A protein face built largely from β-strands poses an awkward chemical problem: a binder must cover exposed nonpolar side chains while accommodating the charges and backbone groups around them. Here that face belongs to a RusA family crossover junction endodeoxyribonuclease from Bacillota, and the binder is a nanobody. All structures and binding changes below are computed, not measured.

Target sequence: MIKMVLDIPPSVNHCYVNIAGQRKGRKLTEAAKNWKLLAGYEANQAKRKQGWIYPDKDEKIVLLLWAFWPDRRPRDMNNCHKLLPDALENVLFENDKNVLVRDMDFSFDAKRPRLEIVVARKDEVDVNETQY

Starting nanobody: DVQLVESGGGLVQPGGSLRLSCAASGFTSNRYSMGWFRQAPGKEREFIGGIFLSGGVAYYAVSVKGRFTISRDNSKNTLYLQMNSLRPEDTAVYYCAANRGIAIDSASEYDYWGQGTLVTVSS

In silico complex, binder last:
């Protein structure tokens, strides 16, 4: 298992724009591209510092997410979550199709808004059922 | 002031079971990580398993996976370690540890430590 910290990704409305001169088609915004690039960089640093064992391509990976929002406005952790597995592909694992994203909790931190992420193989973690 | 107090250590036969408890006090919220470590005579302290801040996800070292179970009772601020199918190599002093942030498998991530409880597995 390894842990890392990322900036909060852009909202869904700020991840994609229409391609100029075309009726259909979308591309990533510069904000989404930059976030993805930084996520890959942080993952590579975490891999080197924490001794990540690269999984077999069919092994399931779990991303456990804790969000720290800058304010109390309603937010959804689903925003741009597709970007996170894509950014980590070929850094921490070969294929994002075997990646499970789990939203663990959220909190508030106006001074340092962030995502805290634990990356684990699925067989390293056990989800406790809610006590009755 | 933060305190962690382990209990439940003792002598047990191979193949037996034992349940350890760690009572936490002095935390102002339930937003802390807790974990179990052990240290056998003449060896370095070994991570056993832990539980993440909220969300109820436990994780285990390979050496104890399938035999040990970690649970947490937030109403009592208590961490439990259920140890089954005990072996002589499980003999150690078992330590409870806690951190206000996310901590995983490094002892340096944990700011608070109990005094330990001795578990002896012998016939």
């Amino acid at each position: 298992m390894i842990k890392m910290v990322l900036d909060i990704p852009p909202s869904v409305n700020h991840c994609y724009v229409n391609i100029a001169g075309q009726r259909k088609g979308r591309k990533l915004t510069e904000a989404a591209k930059n976030w993805k690039l930084l996520a890959g960089y942080e993952a590579n640093q975490a891999k080197r510092k924490q001794g990540w064992i690269y999984p077999d391509k069919d092994e399931k990976i779990v991303l456990l997410l804790w969000a720290f929002w800058p304010d109390r406005r309603p937010r959804d952790m689903n925003n741009c979550h597709k970007l996170l597995p894509d950014a980590l592909e070929n850094v921490l694992f070969e294929n994002d199709k075997n990646v499970l994203v789990r939203d663990m909790d959220f909190s508030f931190d106006a001074k340092r808004p962030r995502l805290e992420i634990v990356v684990a193989r699925k067989d390293e973690v056990d989800v406790n059922e809610t006590q009755y | 002031d933060v305190q962690l107090v382990e209990s439940g250590g003792g002598l047990v036969q191979p193949g037996g079971s034992l349940r350890l408890s760690c009572a936490a006090s002095g935390f102002t919220s339930n937003r802390y990580s807790m974990g179990w470590f052990r240290q056998a005579p003449g060896k370095e302290r070994e991570f056993i398993g832990g539980i993440f801040l909220s969300g109820g996800v436990a994780y285990y070292a390979v050496s104890v996976k399938g035999r040990f179970t970690i649970s947490r009772d937030n109403s009592k601020n208590t961490l439990y370690l259920q140890m089954n199918s005990l072996r002589p190599e499980d003999t150690a002093v078992y330590y409870c540890a806690a951190n206000r942030g996310i901590a995983i498998d490094s002892a340096s991530e944990y700011d608070y430590w109990g005094q330990g409880t001795l578990v002896t597995v012998s016939s």

Numbering runs sequentially along each chain, not by an antibody scheme. The nanobody approaches mainly through its CDR2 and CDR3 loops. Each variant is made from the baseline, the best design so far.

## Variant 1: positions 58 and 59

Predicted binding by the p.Ala58Asn, p.Tyr59Arg variant trails far behind the baseline's. In CDR2, Ala58 makes a backbone-to-backbone hydrogen bond with target Asp126, and Tyr59 lies against target Met1 and Val125. The variant cannot be placed reliably on the target, and neither substitution can be blamed individually. Both are dropped.

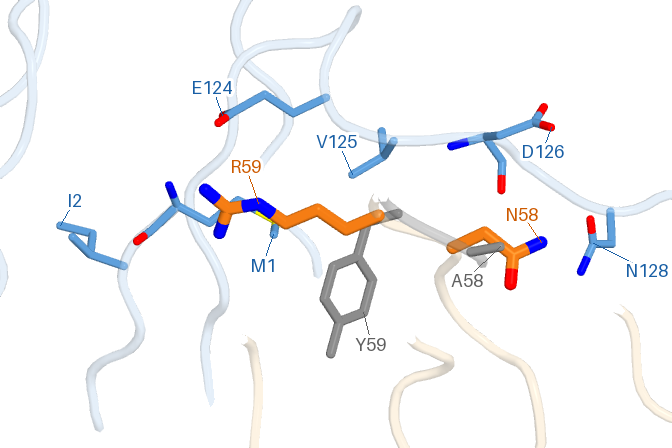
The p.Ala58Asn and p.Tyr59Arg substitutions are overlaid on the earlier pose, with old side chains gray, new ones orange, and target residues, including Met1, Val125 and Asp126, blue. Only one of the repeated predictions is pictured each time, with dashes for its possible hydrogen bonds; the text goes by what most predictions agree on, which may be fewer bonds.

## Variant 2: positions 31 and 52

Compared with the baseline, the binder carrying p.Arg31Ser and p.Phe52Ile shows a large predicted loss of affinity. Arg31 in CDR1 only grazes target Ser107, whereas Phe52 in CDR2 covers target Leu64, Trp66 and Val118. No convincing complex emerges. Losing the ring is the likelier cause, though it is not tested alone, and the baseline stays.

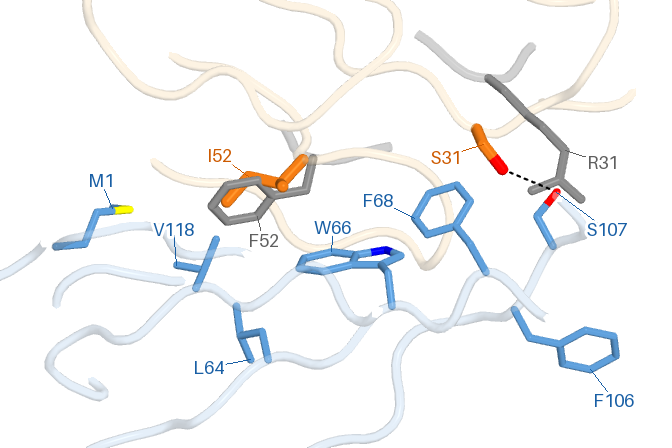
The p.Arg31Ser and p.Phe52Ile substitutions appear with target Leu64, Trp66, Ser107 and Val118.

## Variant 3: position 57

Following p.Val57Trp, modelled binding is reduced. Val57 in CDR2 rests against target Met104 and Val125. Tryptophan is also hydrophobic but may be too bulky here; its placement is uncertain, and valine is retained.

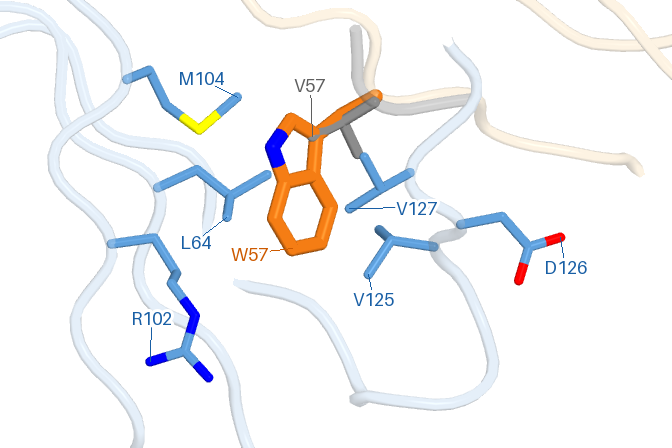
The p.Val57Trp substitution appears with target Arg102, Met104 and Val125.

## Variant 4: position 59

After p.Tyr59Glu, the binder is expected to lose much of the baseline's affinity. No dependable pose results, but a carboxylate is plausibly a poor replacement for a ring lying on target Met1 and Val125, especially near target Glu124. Tyrosine stays.

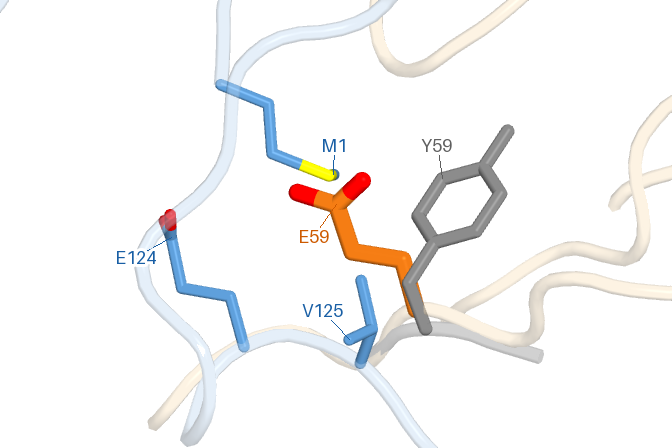
The p.Tyr59Glu substitution is overlaid on the earlier pose beside target Met1, Glu124 and Val125.

## Variant 5: positions 31 and 59

Predicted affinity after p.Arg31Lys and p.Tyr59Leu stands about level with the baseline's. Lys31 makes no lasting contact, while Leu59 keeps target Met1 and trades Val125 for Glu124. Elsewhere, CDR2 gains contacts with target Trp66, Arg102 and Met104, and CDR3 loses its hydrogen bond to target Lys3 and its packing against Ile2. A nonpolar side chain may suffice at 59, but neither substitution is kept.

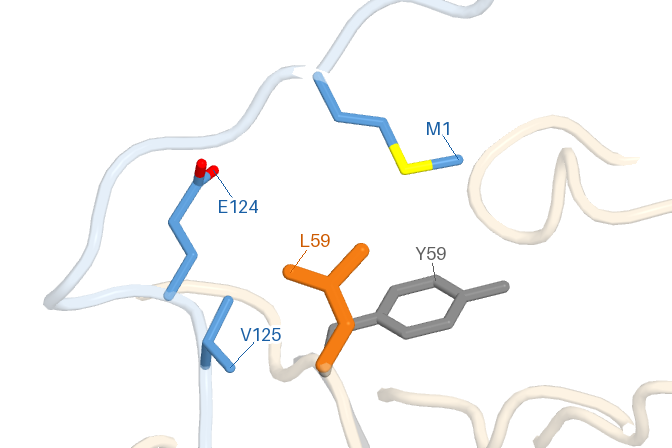
The p.Tyr59Leu substitution appears with target Met1, Glu124 and Val125.

## Variant 6: position 58

Computed binding by the p.Ala58His variant falls far short of the baseline's. Histidine could in principle keep alanine's backbone bond to target Asp126, yet the binder finds no settled position. Together with the asparagine variant, this suggests little room for a larger side chain. Alanine remains.

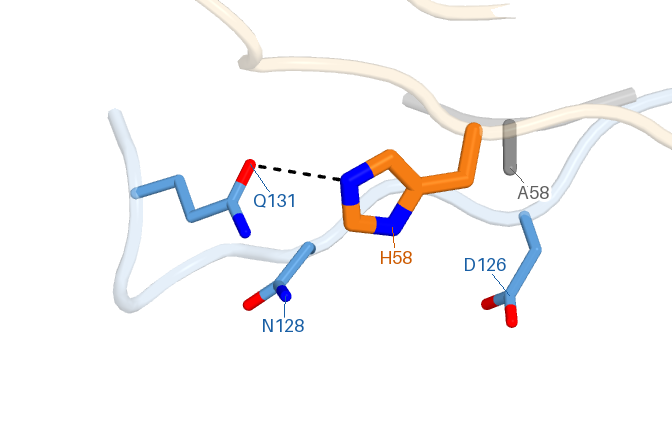
The p.Ala58His substitution appears with target Asp126, Asn128 and Gln131.

## Variant 7: position 104

Relative to the baseline, the binder carrying p.Ile104Val shows a large loss of modelled affinity. Ile104 in CDR3 nestles against target Met1, Ile2 and Val118. Valine is just one carbon smaller but yields no reliable complex, perhaps because it underfills this patch. It is discarded.

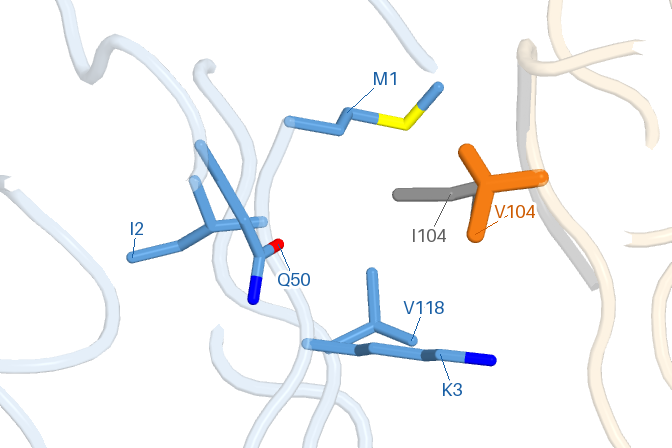
The p.Ile104Val substitution is overlaid on the earlier pose beside target Met1, Ile2 and Val118.

## Variant 8: position 102

Following p.Ile102Val, predicted binding is essentially unaltered. This CDR3 residue keeps its backbone hydrogen bond to target Lys3 and its packing against Trp66 and Glu116, adding a backbone bond to Glu116 and packing against Lys3. Binder Leu53 also meets target Trp66. The missing carbon seems dispensable here, possibly because the backbone does much of the work. The baseline is unchanged.

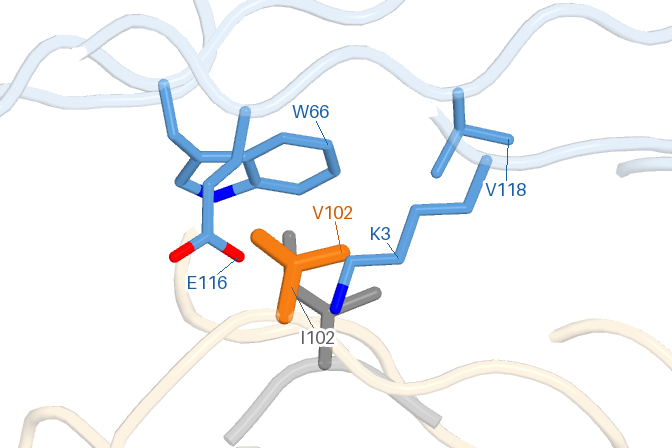
The p.Ile102Val substitution appears with target Lys3, Trp66 and Glu116.

## Variant 9: positions 31 and 52

After p.Arg31Thr and p.Phe52Tyr, the binder is predicted to lose affinity sharply, and no trustworthy pose remains. Since Arg31 hardly meets the target, suspicion falls on tyrosine's hydroxyl, which may be costly to bury among target Leu64, Trp66 and Val118. The paired change cannot prove this, and both are dropped.

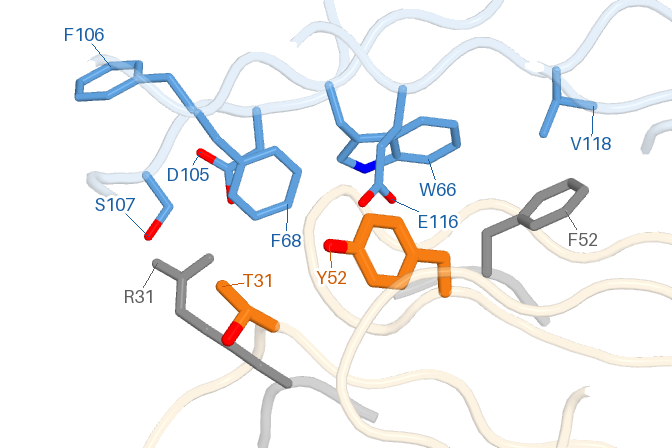
The p.Arg31Thr and p.Phe52Tyr substitutions appear with target Trp66, Phe68, Ser107 and Val118.

## Variant 10: position 56

Computed affinity after p.Gly56Asn stands far above the baseline's. Gly56 in CDR2 makes a backbone hydrogen bond with target Asn128, whereas Asn56 merely brushes target Glu129. Elsewhere, binder Phe52 gains target Met104, and binder Arg31 settles against target Phe68, although close to the like-charged Arg114. Binder Ser54 loses its hydrogen bond to target Asp105.

The local contacts do not explain the gain; replacing flexible glycine may reseat the loops. This variant becomes the baseline.

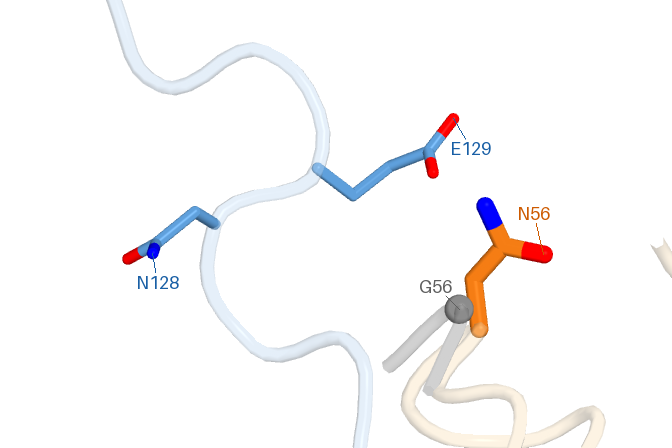
The p.Gly56Asn substitution appears with target Asn128 and Glu129.

## Variant 11: position 104

Predicted binding by the p.Ile104Leu variant lags far behind the new baseline's. Leucine matches isoleucine in size but branches differently, and the complex becomes uncertain. Taken with valine, this implies that target Met1, Ile2 and Val118 select for shape as well as hydrophobicity. Isoleucine stays.

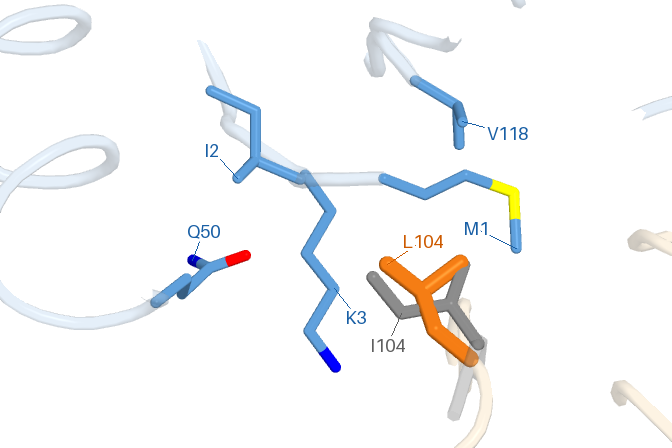
The p.Ile104Leu substitution appears with target Met1, Ile2 and Val118.

## Variant 12: positions 52 and 104

Compared with the baseline, the binder carrying p.Phe52Tyr and p.Ile104Leu shows a steep computed loss of affinity. Both original residues touch target Met1 and Val118, forming one nonpolar cluster. The variant has no credible pose, but neither does leucine alone, so this says little about tyrosine. Neither is adopted.

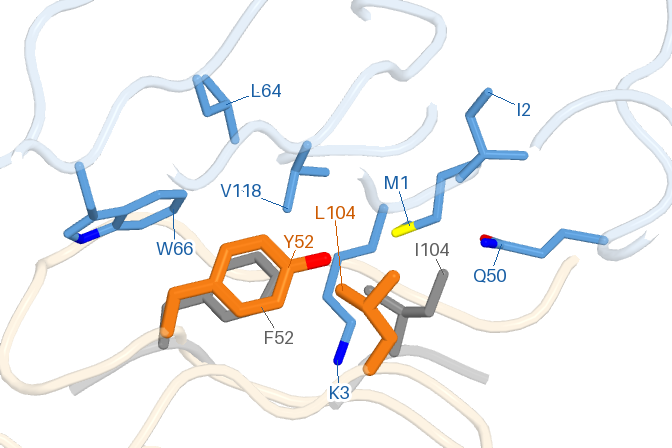
The p.Phe52Tyr and p.Ile104Leu substitutions appear with target Met1, Leu64, Trp66 and Val118.

## Variant 13: positions 103 and 105

Following p.Ala103Pro and p.Asp105Thr in CDR3, predicted binding is greatly reduced. Ala103 only skims target Lys3, and binder Asp105 has no stable target partner, so contacts explain neither the loss nor the unsettled pose. Either substitution might distort the loop carrying Ile102 and Ile104. Both are discarded.

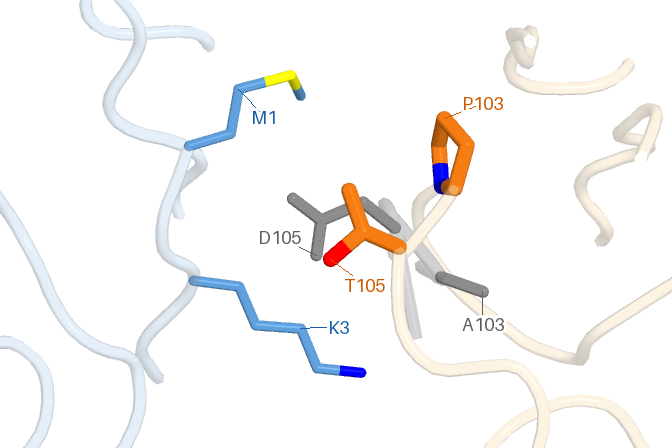
The p.Ala103Pro and p.Asp105Thr substitutions are overlaid on the earlier pose beside target Met1 and Lys3.

## Variant 14: position 55

After p.Gly55Asp, the binder is expected to show far lower affinity than the baseline. Gly55 in CDR2 lightly touches target Arg102 and Met104, and the variant cannot be positioned with confidence. The turn may need glycine's flexibility, or a charge may sit poorly beside the methionine. Glycine remains.

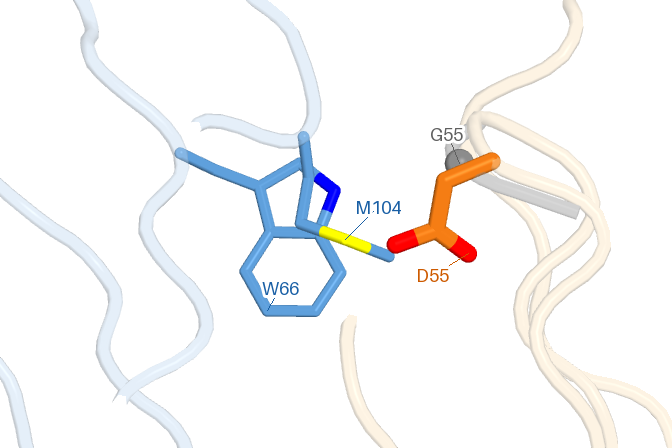
The p.Gly55Asp substitution appears with target Trp66 and Met104.

## Variant 15: positions 31 and 34

Predicted affinity after p.Arg31Phe and p.Met34Leu, both in CDR1, stands above the baseline's. Arg31 touches target Phe68 but lies near the positive Arg114; Phe31 spreads across target Trp66, Phe68, Asp105 and Ser107. Binder Ser54 gains a backbone hydrogen bond to target Trp66, while binder Ile102 loses contact with target Val118.

Aromatic packing and relief of charge repulsion are plausible causes. Residue 34 makes no steady target contact in either form, but could contribute indirectly. Both substitutions are carried forward.

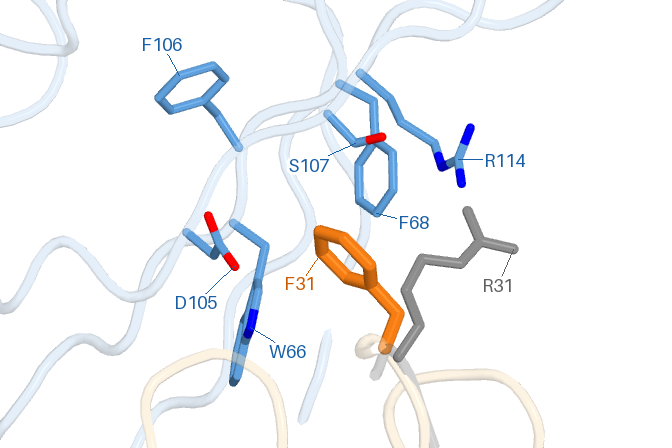
The p.Arg31Phe substitution appears with target Trp66, Phe68, Asp105, Ser107 and Arg114.

## What the target asks of a binder

The best design combines p.Arg31Phe, p.Met34Leu and p.Gly56Asn. Its predicted binding far exceeds the starting nanobody's, although the interface is modelled with only moderate confidence.

Final nanobody: DVQLVESGGGLVQPGGSLRLSCAASGFTSNFYSLGWFRQAPGKEREFIGGIFLSGNVAYYAVSVKGRFTISRDNSKNTLYLQMNSLRPEDTAVYYCAANRGIAIDSASEYDYWGQGTLVTVSS

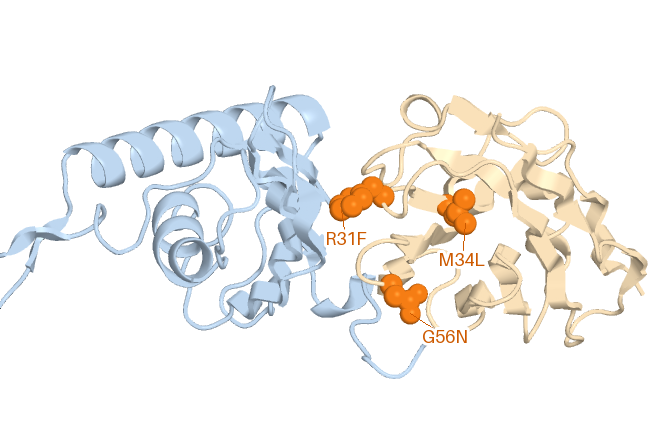
The final complex shows the target in pale blue and the binder in pale orange, with side chains that differ from the start as orange spheres.

The predictions favor a closely fitted nonpolar core, with binder Phe52 and Ile104 together covering target Met1, Ile2, Leu64, Trp66, Met104 and Val118. Around it, they favor compact valine at 57 and appear to accept tyrosine or leucine at 59 and isoleucine or valine at 102. They prefer asparagine to glycine at 56, and favor phenylalanine at 31, tested only with Leu34, against target Trp66 and Phe68.

Polar contacts frame this core. The backbones of binder Ala58, Tyr60 and Ile102 hydrogen-bond to target Asp126, Glu124 and Lys3, respectively, while binder Lys65 and Glu109 form salt bridges with target Asp123 and Lys3.

The predictions argue against added bulk at binder positions 57 and 58, charge at 59, aspartate at 55, and even conservative replacements at 104. On the weaker evidence of paired substitutions, they also favor leaving binder Phe52, Ala103 and Asp105 unchanged.